# A nanobody against ParE

The target is the plasmid stabilization system protein ParE, from unclassified Lachnospiraceae.

Target sequence: MVYDKYDVILSPLAYEDLDNIYNGVLQVSQDLDTAKEYLAALKEKILGLEDNPQIHPIRKYGIFANKGYRYTDYKKYTIIFKILDDTKEVLVITICLTSADV

Starting nanobody, numbered sequentially along its chain: EVQLVESGGGLVQPGGSLRLSCAASGRTFSDFNMGWYRQAPGKGRELVAGIDRGELAIGYADSVKGRFTISRDNAKNTLYLQMNSLRPEDTAVYYCAFSERLGTRFLESYFAYWGQGTLVTVSS

The predicted pose of the binder on its target:
């Protein structure tokens, strides 16, 4: 069966990043609902890469520059990903602070 | 190796509810994509609901949307299917299935581990 949407696959590092972001928001806010809502919205942004992931800009700076990596932002975080067109997959590499040197 | 055991099937009247459980043993439950499939008499096996490892995507067959809810509890190593507003056409053997292939697609060929099935009969 062929899907017209991209298959979105998170790297092991990206899963760790989600856990760390959740715990960080929980620690700062001291509110479970705030942390859950933040993470849910971030996950929705990531899932959105299944639709037309190629519309997102190519990374031109940092360690991901000039290697075909793309990015999209959610609040203070940047989602770094690569499109594998031959298998119609999006590989999410990491989710890092937008201010980070990457 | 992972072993899957479904439970919670039975006979229920139309409009009723059932909650199916899939208990997993063996490897770490939290590493899998998961799904519920069903097979009615004389029909092929079809996806009912799927949920990925990260809970980014949840998919439902059109015929069950709004009536069924898939959920996973990693602490209890258990996958659930809450079935509400049951209809006679929901009568089937229900299977839980686990996949090591990750991502947000739920193709049947990705699922390598299957339970034995639990029968749900919806009849007046």
């Amino acid at each position: 069966m062929v899907y017209d949407k991209y298959d979105v696959i998170l790297s092991p590092l990206a899963y760790e990043d989600l856990d760390n972001i959740y715990n960080g928001v929980l620690q700062v806010s001291q509110d479970l609902d705030t942390a859950k809502e933040y993470l849910a919205a971030l996950k929705e942004k990531i899932l959105g890469l299944e639709d037309n992931p190629q519309i997102h800009p190519i990374r031109k700076y940092g360690i991901f520059a000039n290697k075909g990596y793309r990015y999209t932002d959610y609040k203070k975080y940047t989602i770094i990903f690569k499109i594998l067109d031959d298998t119609k997959e999006v590989l999410v590499i990491t989710i890092c602070l937008t201010s980070a040197d990457v | 190796e992972v072993q899957l055991v479904e439970s919670g099937g039975g006979l229920v009247q139309p409009g009723g509810s059932l909650r199916l459980s899939c208990a997993a043993s063996g490897r770490t439950f939290s590493d899998f994509n998961m799904g519920w499939y069903r097979q009615a008499p004389g029909k092929g096996r079809e996806l009912v609901a799927g949920i990925d490892r990260g809970e980014l995507a949840i998919g439902y067959a059109d015929s069950v949307k709004g009536r069924f809810t898939i959920s996973r509890d990693n602490a209890k190593n258990t996958l659930y299917l809450q079935m509400n507003s049951l209809r006679p056409e929901d009568t089937a053997v229900y299977y839980c299935a686990f996949s090591e292939r990750l991502g947000t697609r739920f193709l049947e060929s990705y699922f390598a581990y299957w339970g034995q099935g639990t029968l749900v009969t919806v009849s007046s």

All structures and effects on binding here are computed rather than measured, and reflect how a structure prediction model judges the interface.

## CDR3 and CDR2 at the target's strand and helices

What happens when the nanobody's CDR3 takes the replacements T104P and L107Y?

Prediction: This candidate is expected to be a much weaker binder than its parent, the starting design. The parent's T104 hydrogen-bonds to target D7 and V8 and rests against V8 and L47, while binder L107 has no steady partner. Proline lacks a backbone NH and may disrupt the pairing with V8, but the candidate cannot be placed reliably enough to tell.

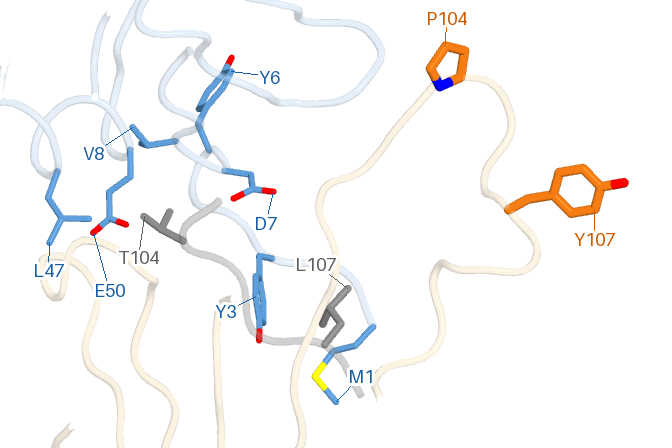
T104P and L107Y overlaid on the parent's pose near target D7, V8 and L47, with old side chains gray, new ones orange and target residues blue. Throughout, dashed lines are the polar contacts of just the one model drawn; the discussion ignores those that don't recur across predictions.

How does the parent respond to L102V and R105E, also in CDR3?

Prediction: A far weaker binder is expected, with no dependable pose. Binder L102 only grazes the target, whereas R105 lies against target D7 and hydrogen-bonds to the backbone of K5 and K88. Glutamate cannot donate those side-chain bonds and puts a negative charge beside D7, a plausible cost, though L102V may contribute.

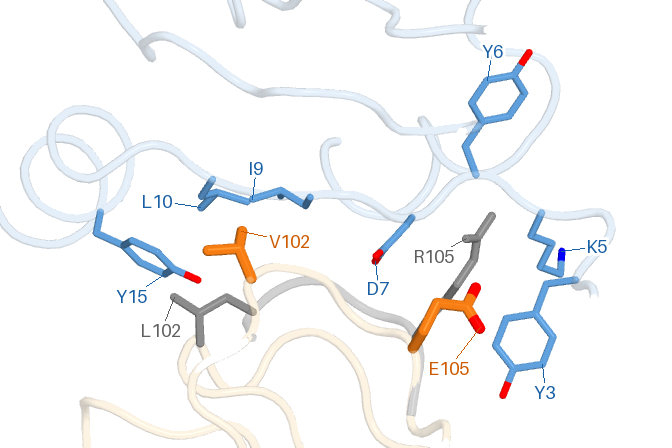
R105E and L102V on the parent's pose, near target K5, D7, I9 and Y15.

What if two arginines become tyrosines, through R53Y in CDR2 and R105Y in CDR3?

Prediction: The pair is expected to make a much weaker binder. In the parent, R53 leans on target Y15 and R105 reaches the target backbone at K5 and K88. Rigid rings may not reproduce arginine's flexible reach, but the new contacts are uncertain.

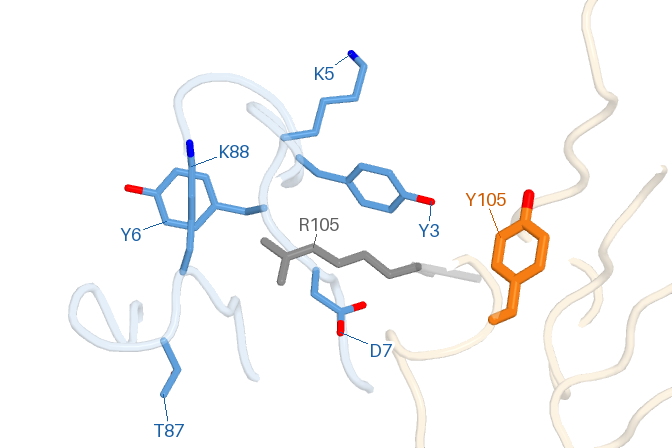
R105Y on the parent's pose, beside target K5, D7 and K88.

What comes of combining T104V and L107W in CDR3?

Prediction: This too is expected to be a far weaker binder, and its placement is unresolved. Valine keeps threonine's branched shape but lacks the hydroxyl that bonds to target V8, while tryptophan adds bulk where L107 has no lasting contact. Their effects cannot be separated.

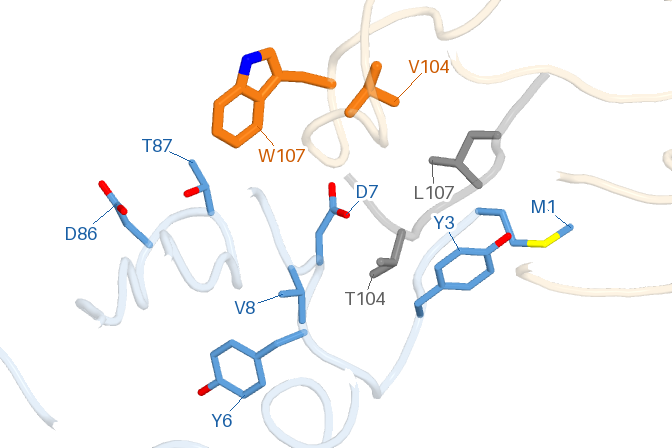
T104V and L107W on the parent's pose, near target Y6, D7 and V8.

How do two serines, L102S and T104S, fare in this loop?

Prediction: They are expected to give a much weaker binder. S102, like the leucine, only brushes the target. S104 keeps the hydrogen bonds to target D7 and V8 and adds another to D7, but loses the nonpolar contact with V8 and L47. This suggests that hydrogen bonds alone do not satisfy this site, although position 102 changes too.

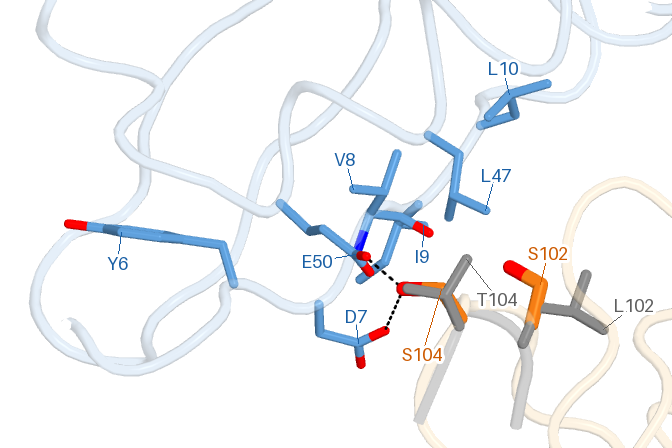
T104S and L102S beside target D7, V8, I9 and L47.

What if the charges stay the same, with R53K in CDR2 and R105K in CDR3?

Prediction: The candidate is expected to be a far weaker binder, and no trustworthy complex emerges. Lysine lacks arginine's flat, hydrogen-bond-rich tip, which may matter against target Y15, at the backbone of target K5 and K88, or in both places.

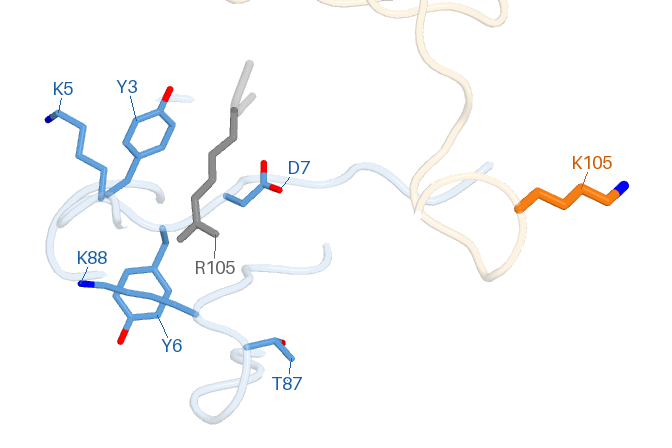
R105K on the parent's pose, near target K5, D7 and K88.

Where does R101Q with T104S, both in CDR3, leave the design?

Prediction: It is expected to be a much weaker binder. R101 forms salt bridges with target D7 and E89, while neutral Q101 finds no steady partner. S104 again gives up the packing against target V8 and L47. Binder L56 gains contact with L47, but R105 loses its bonds to target K5 and K88, so several losses may add up.

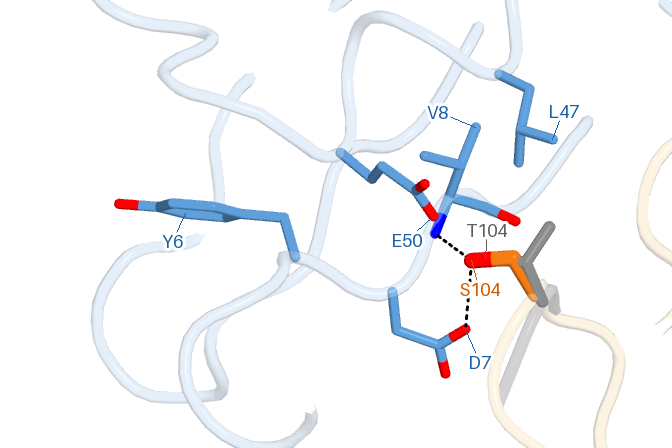
T104S with target D7, V8 and L47.

## CDR2 near target Y15 and K43

What follows from G54L in CDR2 together with L107I in CDR3?

Prediction: A much weaker binder is the expected result, without a settled pose. The backbone of G54 hydrogen-bonds to target K43, and L107 has no stable contact. Glycine allows turns that other residues resist, so leucine may distort or crowd this part of the loop.

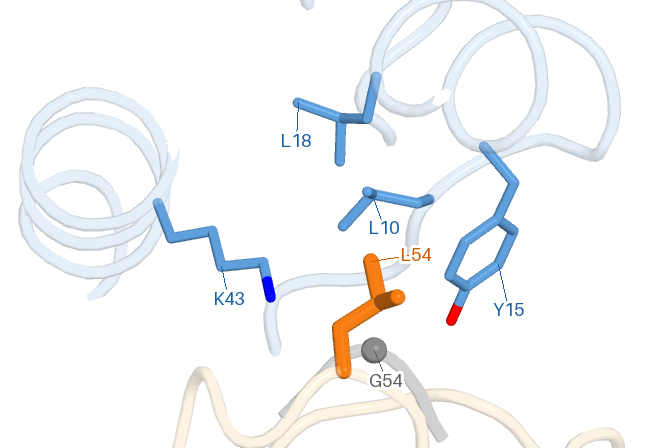
G54L near target L10, Y15, L18 and K43.

And R53M in CDR2, paired with L107P in CDR3?

Prediction: This candidate is expected to be a far weaker binder. Methionine could in principle lie against target Y15 as R53 does, but it has no charge, and proline may constrain CDR3. With no reliable placement, the contacts leave the cause open.

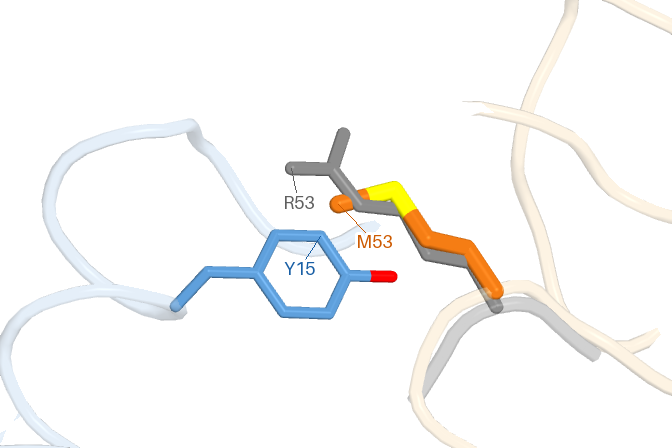
R53M beside target Y15.

## CDR3 along target D7 to L10

What is the effect of T104Y and F106L in CDR3?

Prediction: Together they are expected to yield a much weaker binder, whose pose is uncertain. F106 has no consistent target contact, but T104 sits against target V8 and L47. A tyrosine ring may be too large to fit there while the backbones stay paired.

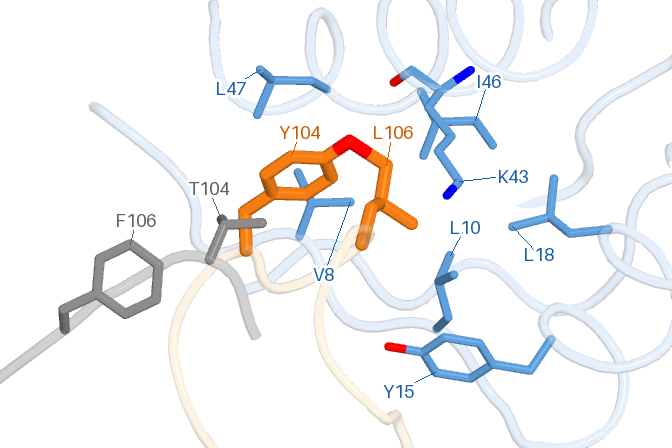
T104Y and F106L with target V8, L10, K43 and L47.

What if T104Y comes with L102A instead?

Prediction: Again a far weaker binder is expected, and again it cannot be positioned with confidence. Alanine trims a leucine that only skims target D7, I9 and Y15. The shared tyrosine is the natural suspect, although neither candidate tests it alone.

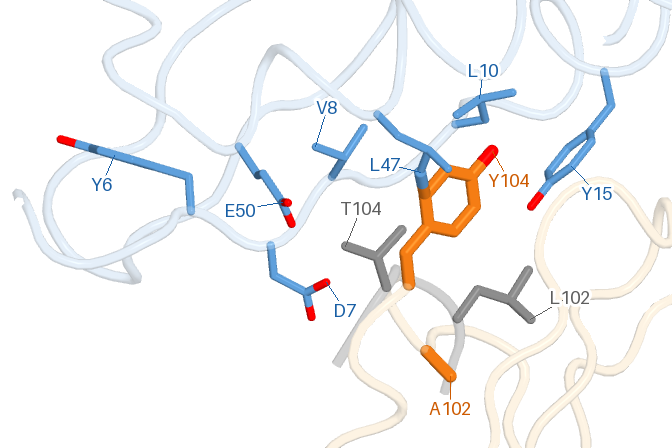
T104Y and L102A near target D7, V8, Y15 and L47.

How do F32Y in CDR1 and L102I in CDR3 compare with the parent?

Prediction: The candidate is expected to be a weaker binder, though the drop is smaller than the preceding ones. Position 32 has no steady contact with either ring. I102 settles against target I9, while binder R105 loses its bond to the backbone of target K88. That loss may contribute, but the contacts give no clear explanation.

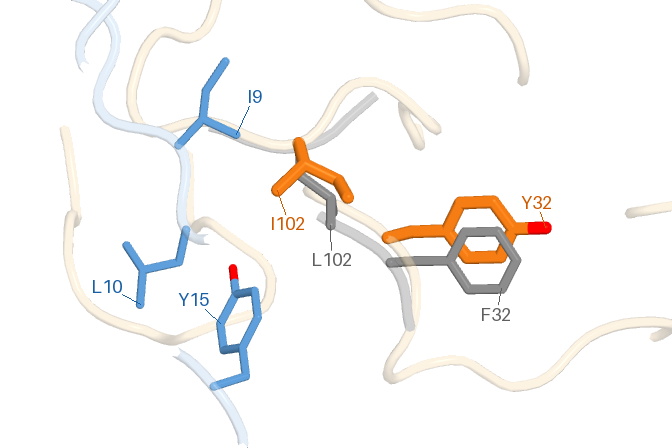
L102I and F32Y with target I9, L10 and Y15.

What do R101Y and G103S do in CDR3?

Prediction: This candidate is expected to be a stronger binder, and it becomes the parent. Y101 trades the salt bridges with target D7 and E89 for packing against I9 and a hydrogen bond to E89. S103 hydrogen-bonds to D7, which glycine hardly reaches. The pair plausibly covers a hydrophobic residue while keeping partners for both acids.

Elsewhere, binder D52 gains a hydrogen bond and packing with target Y15, and L56 reaches target L47. Binder T104 and R105 lose their backbone bonds to D7, and R105 its bond to target K88.

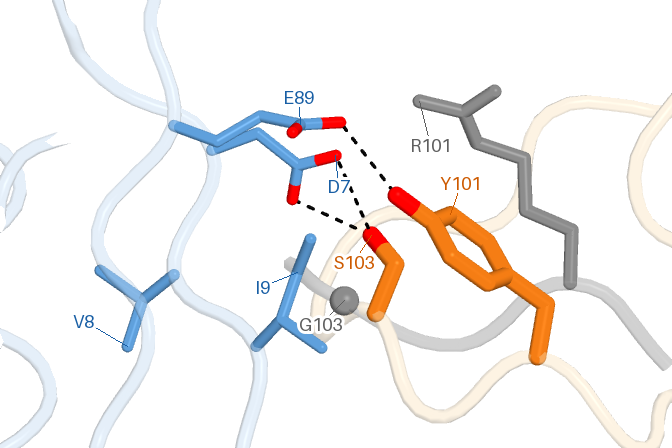
R101Y and G103S beside target D7, V8, I9 and E89.

From this parent, what happens with Y101V and S103Y?

Prediction: A much weaker binder is expected, with no well-defined pose. Valine cannot supply Y101's hydrogen bond to target E89, and tyrosine may be too bulky where the small S103 meets target D7. The parent keeps Y101 and S103.

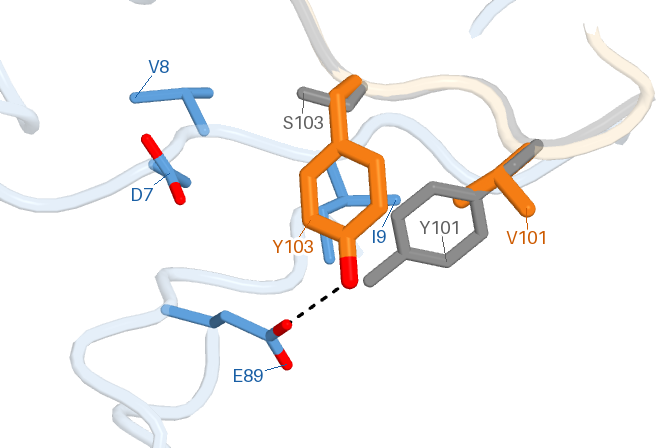
S103Y and Y101V near target D7, V8, I9 and E89.

## Both loops around target L10 and L47

How does G54L in CDR2 play out alongside L102S in CDR3?

Prediction: The combination is expected to be a far weaker binder, and its contacts cannot be assigned. In this parent, L102 pairs its backbone with target L10 and lies against P12 and Y15. Serine offers little nonpolar surface there, while G54L may disturb the backbone bond to target K43.

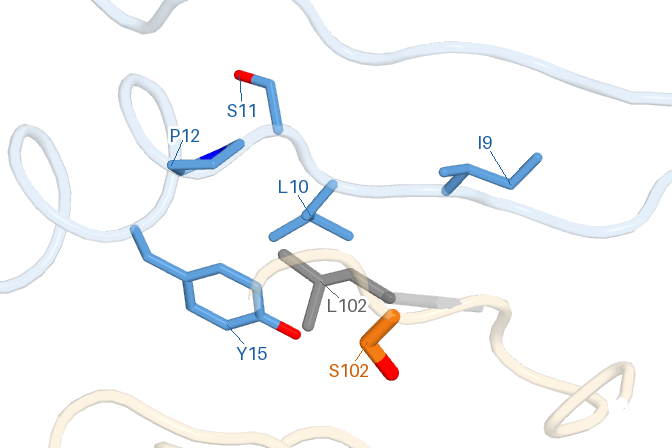
L102S beside target L10, P12 and Y15.

What if L102S is joined by L56I in CDR2 instead?

Prediction: This one is expected to be a weaker binder than the parent. L56 touches target L10, K43, I46 and L47, whereas I56 gains L18 but leaves I46 and L47. S102 makes only glancing contact, without the backbone pairing to L10, and binder D52 lets go of target Y15. Looser contact in both loops may explain the decline.

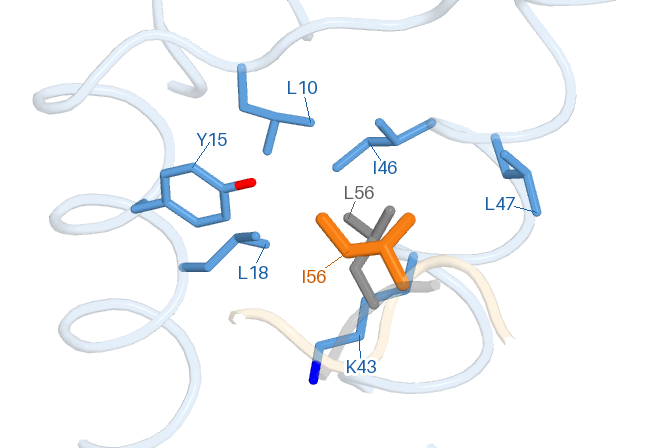
L56I among target L10, L18, K43, I46 and L47.

What results from E55D in CDR2 and T104I in CDR3?

Prediction: A stronger binder is expected, and both replacements are kept. Position 55 only grazes target K43 before and after. I104 loses the hydroxyl bond to target V8 but keeps the backbone pairing and the contact with V8 and L47, and it restores the backbone bond to D7. A larger aliphatic side chain plausibly suits this hydrophobic spot, though E55D may share the credit.

Binder N33 also gains a hydrogen bond to target Y15, R53 a salt bridge to target D19, and Y101 contact with target S11. Packing is lost between binder D52 and target Y15, and between binder L56 and target L10 and I46.

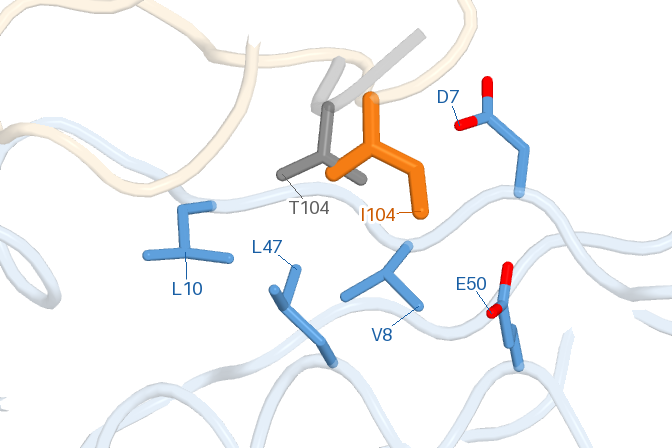
T104I with target D7, V8, L10 and L47.

## The whole interface

The best design carries E55D, R101Y, G103S and T104I. It is expected to be a much stronger binder than the starting nanobody, and its interface is predicted with confidence.

Final sequence: EVQLVESGGGLVQPGGSLRLSCAASGRTFSDFNMGWYRQAPGKGRELVAGIDRGDLAIGYADSVKGRFTISRDNAKNTLYLQMNSLRPEDTAVYYCAFSEYLSIRFLESYFAYWGQGTLVTVSS

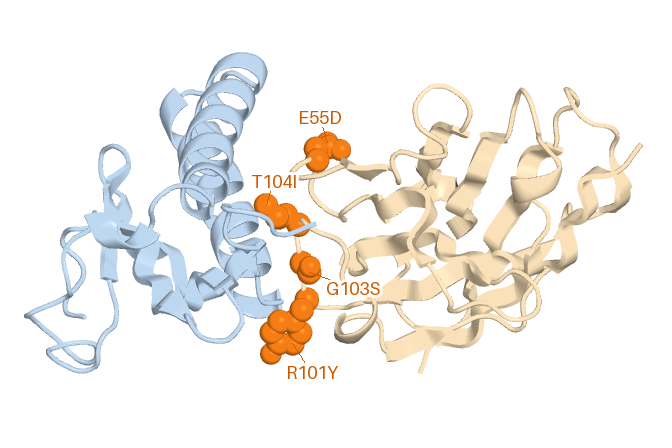
The final complex, with the target pale blue, the binder pale orange and the side chains that differ from the start as orange spheres.

What, then, does ParE want from a binder? The predictions favor a CDR3 that pairs its backbone with target V8 and L10, through positions 104 and 102. They favor isoleucine at 104 against target V8 and L47, leucine at 102 against target Y15, and a small hydrogen-bonding residue at 103 facing target D7, with arginine at 105 alongside. Aromatic rings cover the neighboring surface: in the final model, Y101 lies on target S11 and P12, while Y110 meets target I9 and E89.

On the helical side, they favor polar partners for target Y15 at binder positions 33 and 52, arginine at 53 for target Y15 and D19, glycine at 54 for the backbone bond to target K43, and leucine at 56 against target K43 and L47.

They disfavor candidates with proline, serine or tyrosine at 104, smaller residues at 102, leucine at 54, or replacements of R53 or R105. Valine at 104 also fares poorly alongside L107W, as does every candidate that alters L107, despite that residue's lack of steady contact. Because all replacements come in pairs, these preferences at single positions remain inferences.